# Fitting a helical minibinder to the strands of CCALI_00788

This site asks a binder to cover isoleucine, valine and tyrosine side chains on β-strands while accommodating the lysines, glutamates and arginine among them. The target is the UPF0235 protein CCALI_00788 from Chthonomonas, and the binder has 83 residues. Structures and outcomes alike are computed, so they are presumably sensible estimates, but nothing is measured.

Target sequence: MPTGKASKGYTILKIRLTPRSDRNAIERYEEGKLYARVTASPVKGEANRALLLLLAEALEVPKSHMELIAGTTAREKVVRIEGIEAAELYEKLQRCLKSETD

Starting binder: SNETPEDLAEEFFRELGASEAQVEEAGQIAQAMYDVNPEAFLSSDDKNPDVKNLIKFFLGDISEEEAREYARRFKRMLRERLQ

Folding the sequences together gives this model.
Amino acid sequence: MPTGKASKGYTILKIRLTPRSDRNAIERYEEGKLYARVTASPVKGEANRALLLLLAEALEVPKSHMELIAGTTAREKVVRIEGIEAAELYEKLQRCLKSETD
Amino acid sequence: SNETPEDLAEEFFRELGASEAQVEEAGQIAQAMYDVNPEAFLSSDDKNPDVKNLIKFFLGDISEEEAREYARRFKRMLRERLQ
């Protein structure tokens, strides 16, 4: 029984981000944590913006539905994704990971 | 003890007057933050703004100094109660 509007309409995604990498990619999903890399520098929010764009493109979720909740200055990050349930997110992640070359 | 970061966050935000929907979400986020990096999350220094930012995310109209004070209190609660 839902008790609040949109209170169950989000998913929390835990991420380890590697900035200044040679490519933008989602690498793996392991023990509830997504490992990703971006080419952007870790300064002044550049890596954070690149991460959100990468996730939006890979998961086919609007960027406006995503918010970085924790880890603004750290590689360990927490992203809130509105409008998606955990099972759907997991399915999208598995598709992204299977479509990665090699 | 059976207390989790999620339980303690819910207690903390409820005491600050957050709605029940906000309390539930704050608990889930605090648990996730702890899971990814408990030492950085619980650090007493102010270099990591995550707990302060969590507080501002839910309480919105408080000053930076108030948010820092609440963050120090929340971190102390976690350090004392999760032992």
């Amino acid at each position: 029984m839902p008790t609040g509007k949109a209170s169950k309409g989000y998913t929390i995604l835990k991420i380890r981000l590697t900035p200044r990498s040679d490519r933008n990619a989602i690498e793996r999903y392991e023990e509830g944590k997504l490992y990703a890399r971006v080419t952007a520098s870790p300064v002044k929010g550049e890596a954070n913006r690149a991460l959100l764009l990468l996730l939006a493109e890979a998961l086919e979720v609007p960027k406006s539905h995503m918010e970085l909740i924790a880890g603004t200055t750290a590689r360990e990050k927490v992203v809130r994704i509105e409008g998606i349930e955990a099972a759907e997110l997991y399915e999208k992640l598995q598709r992204c990971l299977k479509s990665e070359t090699d | 003890s059976n207390e989790t970061p999620e339980d303690l966050a819910e207690e903390f935000f409820r005491e600050l007057g957050a709605s029940e929907a906000q309390v539930e979400e704050a608990g889930q986020i605090a648990q996730a933050m702890y899971d990814v990096n408990p030492e950085a999350f619980l650090s007493s220094d102010d270099k990591n703004p995550d707990v302060k930012n969590l507080i501002k995310f839910f309480l919105g109209d408080i000053s930076e100094e108030e948010a820092r004070e609440y963050a120090r209190r929340f971190k102390r609660m976690l350090r004392e109660r999760l032992q």

The binder meets the target through helices 2 and 4. Each step edits the working design, meaning the best binder so far, and is compared with it.

## The charged contacts of helix 2 and positions off the interface

Problem: What does Lys47Glu, a charge reversal in a binder loop, do?

Solution: Computed binding stays about the same, and the start remains the working design. Neither side chain makes a lasting contact with the target.

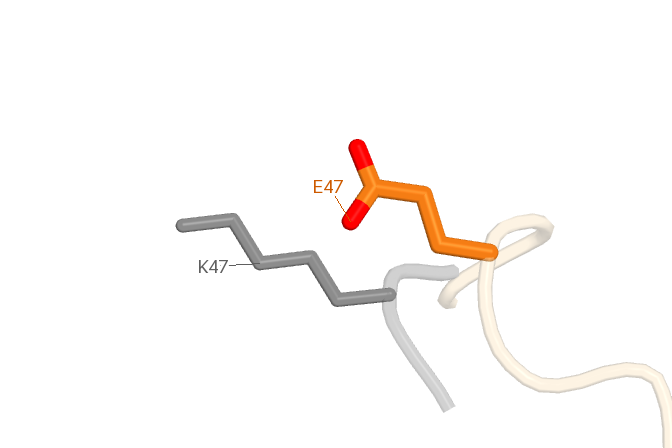
Lys47Glu, with the old side chain gray and the new one orange; target residues, blue in close-ups, are too distant to appear here. Each close-up shows one of several predicted models, with close polar atoms joined by dashes; the description keeps to bonds found in a majority of the models.

Problem: How does Asp35Gln on helix 2 fare?

Solution: It is expected to reduce affinity and is dropped. Asp35 forms a salt bridge with the target's Lys14, whereas the variant cannot be placed reliably. A neutral amide is probably a poor substitute for the negative charge.

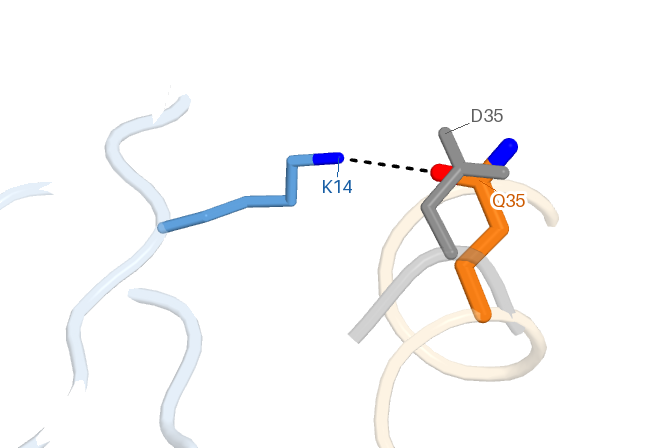
Asp35Gln beside the target's Lys14.

Problem: What follows from Phe58Ile on helix 4?

Solution: Computed binding goes up, and Ile58 joins the working design. Neither residue touches the target steadily, so the contacts do not explain the gain.

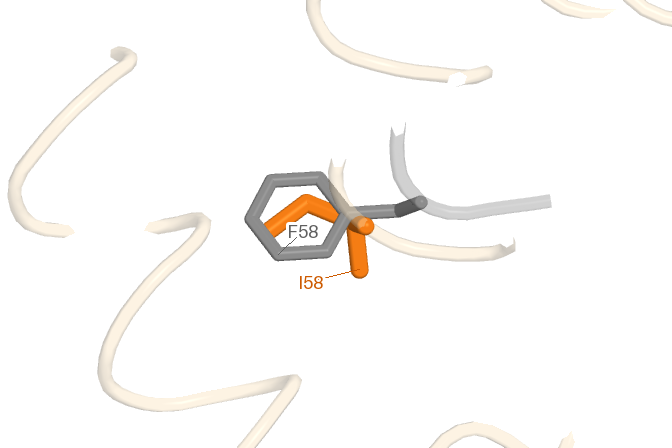
Phe58Ile, with no target residue near enough to draw.

Problem: What happens when Glu25Met removes a charge from helix 2?

Solution: Predicted affinity hardly moves, so Glu25 stays. The glutamate lies against the target's Tyr10 and Arg80 and forms a salt bridge with the arginine. Methionine loses the bridge but touches both residues and gains a backbone hydrogen bond with Tyr10, which may compensate.

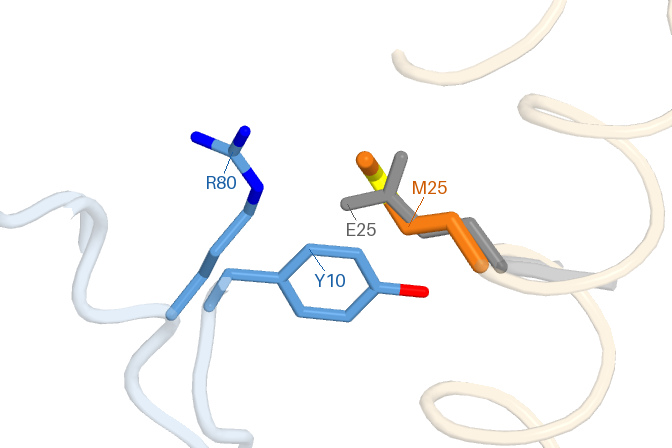
Glu25Met with the target's Tyr10 and Arg80.

Problem: Does lengthening the side chain with Asp35Glu matter?

Solution: Computed binding is essentially unchanged, and Asp35 is retained. Both acids pair with the target's Lys14. Since glutamine is similar in size to glutamate and fares worse, charge seems to count for more than length.

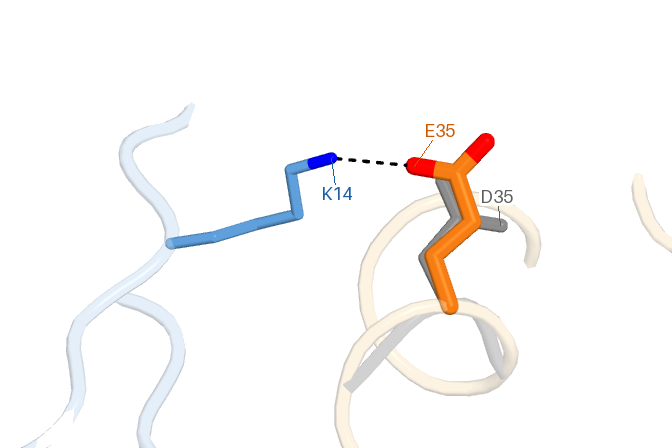
Asp35Glu beside the target's Lys14.

Problem: What is the effect of Leu54Phe on helix 4?

Solution: It is predicted to boost binding greatly and is carried forward. Position 54 has no stable target contact before or after. The ring might improve packing within the binder, but the interface contacts offer no explanation.

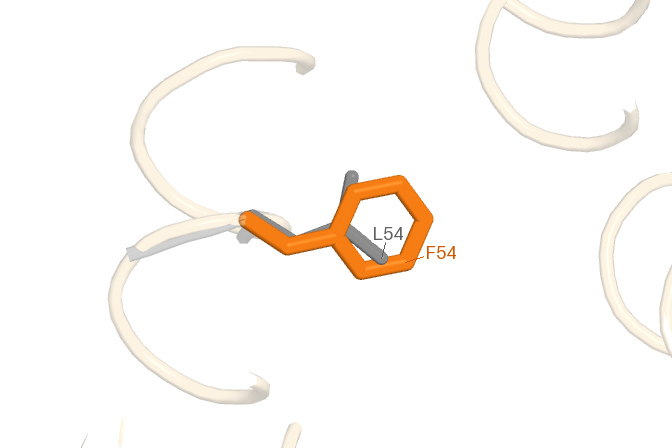
Leu54Phe, with no target residue within drawing range.

Problem: How does an aromatic ring fare on helix 2, with Asp35Tyr?

Solution: Computed binding goes down sharply, and the edit is discarded. Asp35 rests against the target's Lys14 and pairs with its charge, while the tyrosine variant has no dependable binding geometry. Losing the charge is again a likely cause, perhaps aggravated by bulk.

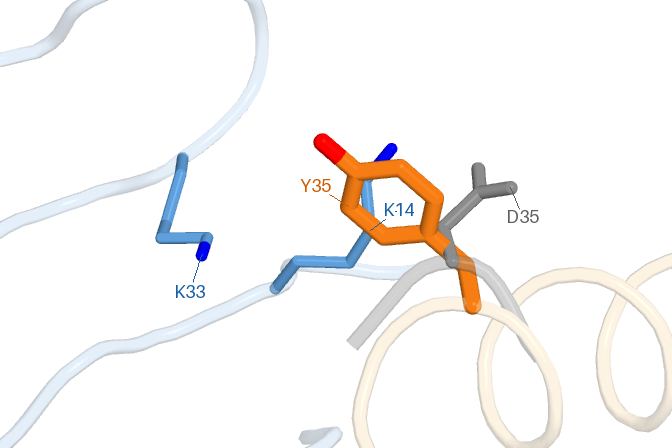
Asp35Tyr with the target's Lys14 and Lys33.

## The helix faces opposite the target's Tyr10, Glu67 and Val78

Problem: What does the combination Gln28Leu/Lys47Glu/Phe57Arg do?

Solution: It is expected to enhance affinity, and all three edits enter the working design. On helix 2, Gln28 touches and hydrogen-bonds to the target's Tyr10. Leu28 gives up that bond and lays a nonpolar side chain against both Tyr10 and Lys8. In the binder loop, Glu47 still has no steady partner.

On helix 4, Phe57 leans on the target's Glu67, Ile69 and Arg80. Arg57 keeps the packing with the first two and adds a salt bridge to Glu67, although it sits near the like charge of Arg80. Lys47Glu alone makes little difference in the starting binder, which points toward the other edits, but this step cannot divide the credit.

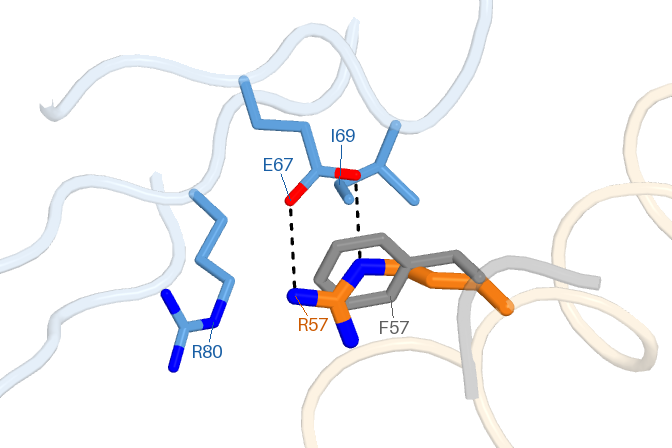
Phe57Arg with the target's Glu67, Ile69 and Arg80.

Problem: What if Arg57Gln makes this position neutral but still polar?

Solution: The edit is predicted to diminish binding, so Arg57 stays. Glutamine hydrogen-bonds to the target's Glu67 but loses the salt bridge and the packing against Glu67 and Ile69. Those apparently outweigh any relief from repulsion by the target's Arg80.

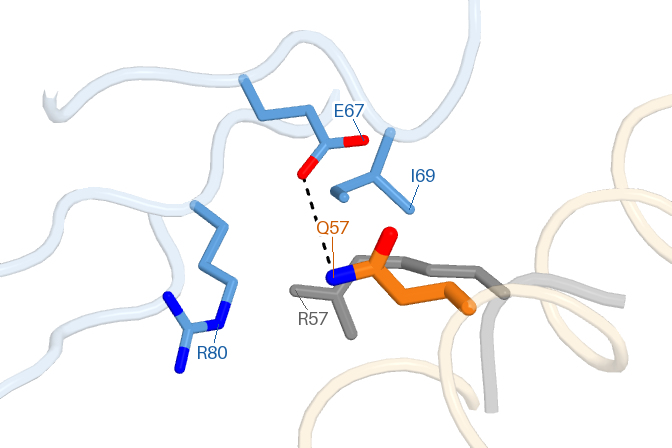
Arg57Gln with the target's Glu67, Ile69 and Arg80.

Problem: How does helix 2 respond to Glu25Val/Ile29Leu/Ala32Met?

Solution: Computed binding goes down steeply, and none of the edits is kept. In the working design, Glu25 pairs with the target's Arg80, Ile29 nestles against its Ile12 and Ile69, and Ala32 meets its Lys14 and Val78. The variant's placement is uncertain. Methionine may crowd a space suited to alanine, but any of the edits could be responsible.

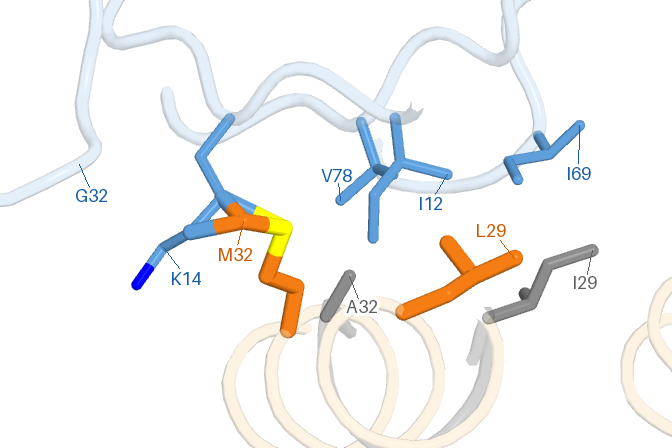
Ala32Met and Ile29Leu among the target's Ile12, Lys14, Ile69 and Val78.

Problem: What comes of Glu24Tyr/Ala32Trp/Asp50Glu, which spans both helices?

Solution: This set is expected to reduce affinity severely and is left behind. The binder's Glu24 only grazes the target's Lys8 and Tyr10, while its Asp50 touches the target's Ala70 and hydrogen-bonds to the backbone of Gly71. No trustworthy complex emerges after the edits. Tryptophan may be too large for the place of Ala32, or the longer acid may miss the backbone bond, but neither effect is isolated.

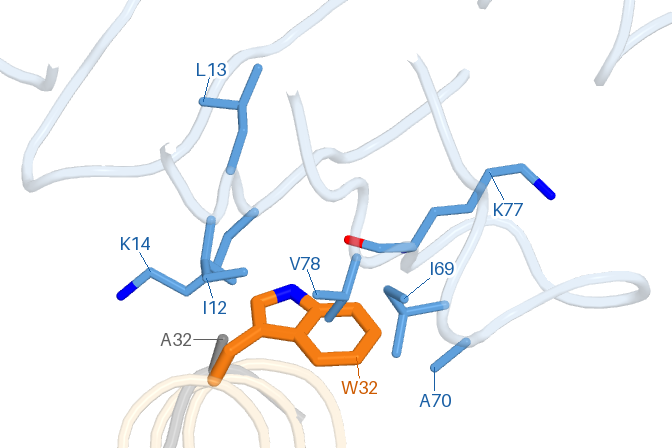
Ala32Trp, laid onto the earlier design's pose, with target residues including Ile12, Lys14, Ile69 and Val78.

Problem: What does shortening a helix 2 side chain with Leu28Val do?

Solution: Computed binding goes down, and Leu28 remains. Leucine reaches the target's Lys8 and Tyr10, whereas valine touches its Ile12 instead. The binder's Ile29 also loses contact with the target's Ile69, suggesting that the shorter, β-branched residue changes how the helix sits.

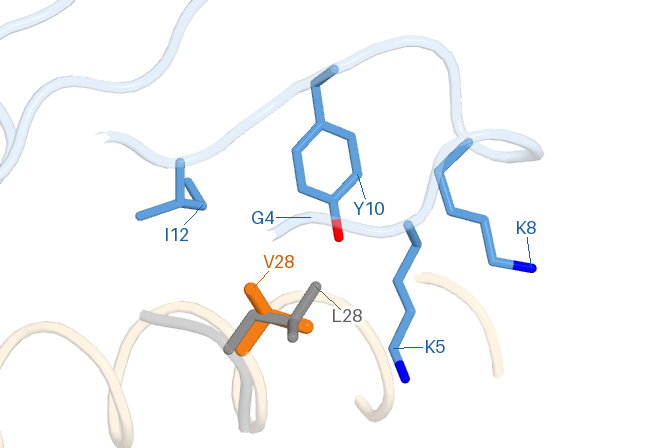
Leu28Val with target residues including Lys8, Tyr10 and Ile12.

Problem: How does the nonpolar replacement Arg57Leu compare?

Solution: It is expected to reduce affinity and is not adopted. Leucine keeps the contact with the target's Ile69 but no longer engages Glu67. Together with the glutamine result, this suggests that arginine serves twice, through a long stem that packs and a charged tip that pairs.

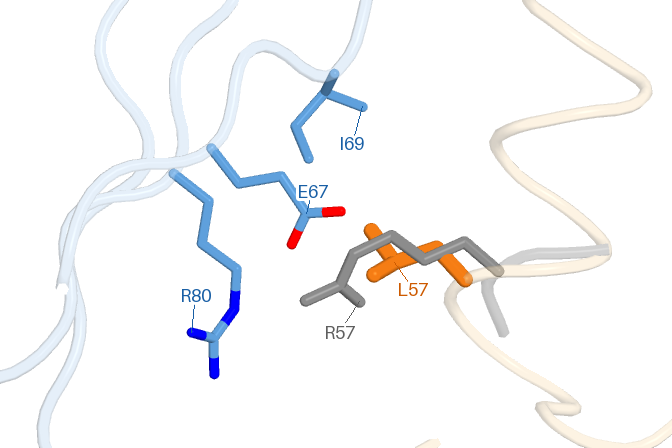
Arg57Leu with the target's Glu67, Ile69 and Arg80.

## Around the target's Lys14 and Arg80

Problem: What is the outcome of Asp35Glu/Asp50Tyr/Arg57Glu?

Solution: The trio is predicted to diminish binding greatly, so the working design stands. The variant has no clear position on the target. Asp35Glu alone is tolerated in an earlier step, so suspicion falls on the others. Tyr50 may forfeit the hydrogen bond to the target's Gly71, and Glu57 would face the target's Glu67 with a like charge.

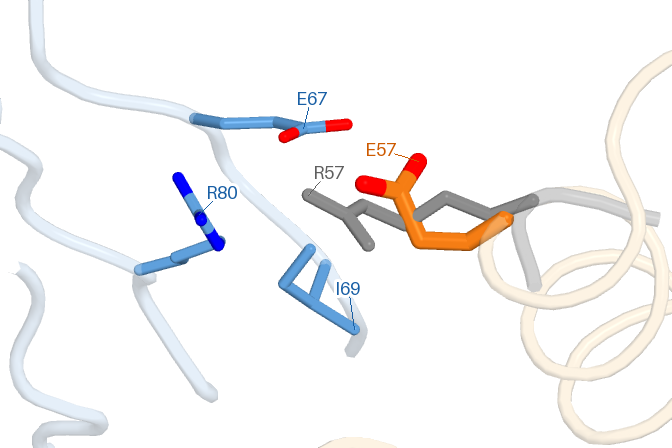
Arg57Glu, laid onto the earlier design's pose, with the target's Glu67, Ile69 and Arg80.

Problem: What does Glu25Trp do on helix 2?

Solution: Computed binding goes down by a wide margin, and Glu25 is kept. Glutamate sits against the target's Tyr10 and Arg80, but the tryptophan variant cannot be positioned with confidence. Methionine gives up the Arg80 salt bridge at little cost, so the large, rigid ring is a likelier cause than lost charge.

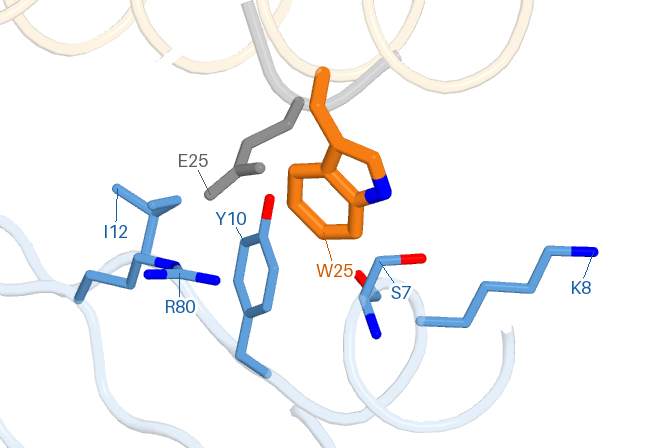
Glu25Trp with target residues including Lys8, Tyr10, Ile12 and Arg80.

Problem: How does Glu24Lys/Ala32Gln/Arg57Lys fare?

Solution: It is expected to reduce affinity strongly and is set aside. With no reliable arrangement of the complex, the new contacts are unknown. Gln32 may not fit against the target's Lys14 and Val78, Lys24 may repel the target's Lys8, and Lys57 may not reproduce arginine's fit at Glu67. This step cannot separate these possibilities.

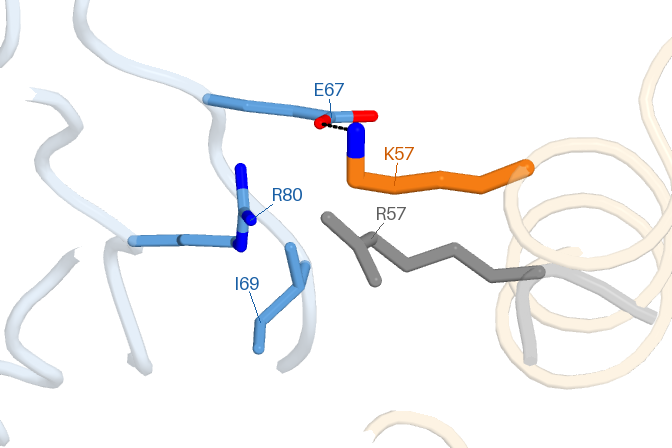
Arg57Lys with the target's Glu67, Ile69 and Arg80.

Problem: What does an extra carbon on helix 2 bring, with Val36Ile?

Solution: Predicted binding is about level, and Val36 stays. Valine already touches the target's Lys14, Glu76 and Val78. Isoleucine also reaches Lys77, but the added contact brings no evident benefit.

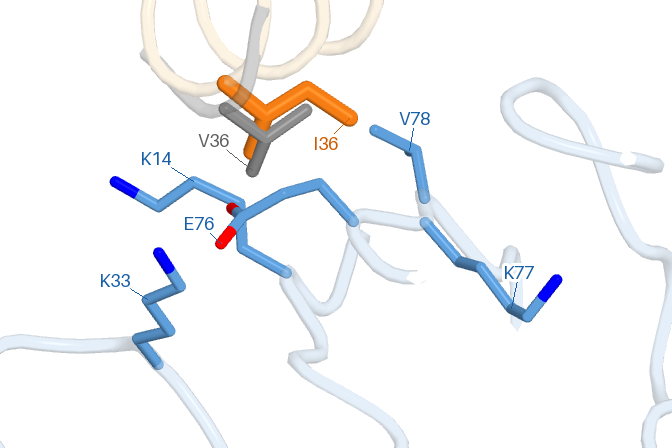
Val36Ile with target residues including Lys14, Glu76, Lys77 and Val78.

## The whole interface

The best design overall carries Gln28Leu/Lys47Glu/Leu54Phe/Phe57Arg/Phe58Ile. Its computed binding is far better than that of the start, and its interface is predicted with confidence.

Final binder: SNETPEDLAEEFFRELGASEAQVEEAGLIAQAMYDVNPEAFLSSDDENPDVKNFIKRILGDISEEEAREYARRFKRMLRERLQ

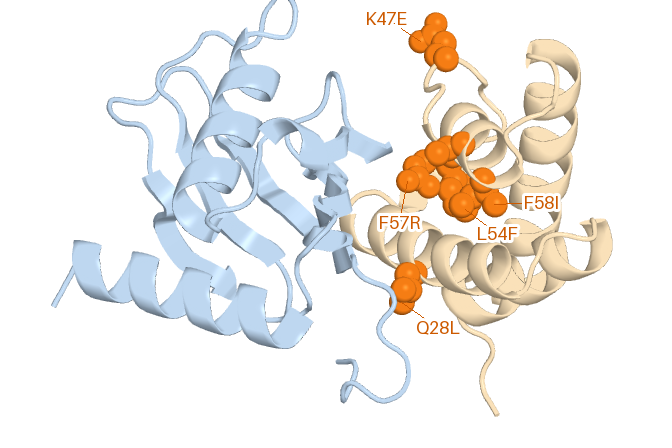
The final complex, with the target pale blue, the binder pale orange and the side chains that differ from the start as orange spheres.

The predictions favor a nonpolar face on helix 2. Leu28 reaches the target's Lys8 and Tyr10, Ile29 covers its Ile12 and Ile69, and Met33 meets its Ala70. The binder's Ala32 and a valine or isoleucine at 36 lie against the target's Lys14 and Val78. Support for Ile29, Ala32 and Met33 is less direct, since none is edited alone.

Around that face, the predictions favor an acid at 35 for the target's Lys14 and an arginine at 57 for its Glu67 and Ile69. Position 25 accepts glutamate or methionine, both flexible and unbranched near the backbone. The binder's Asp50 supplies a hydrogen bond to the target's backbone, though its separate value is untested. Phe54 and Ile58 improve computed binding without steady target contact, so positions off the interface deserve attention too.

The predictions disfavor glutamine or tyrosine at 35, glutamine or leucine at 57, valine at 28 and tryptophan at 25. Enlarging Ala32 or replacing Asp50 also looks risky, although that evidence comes only from combined edits.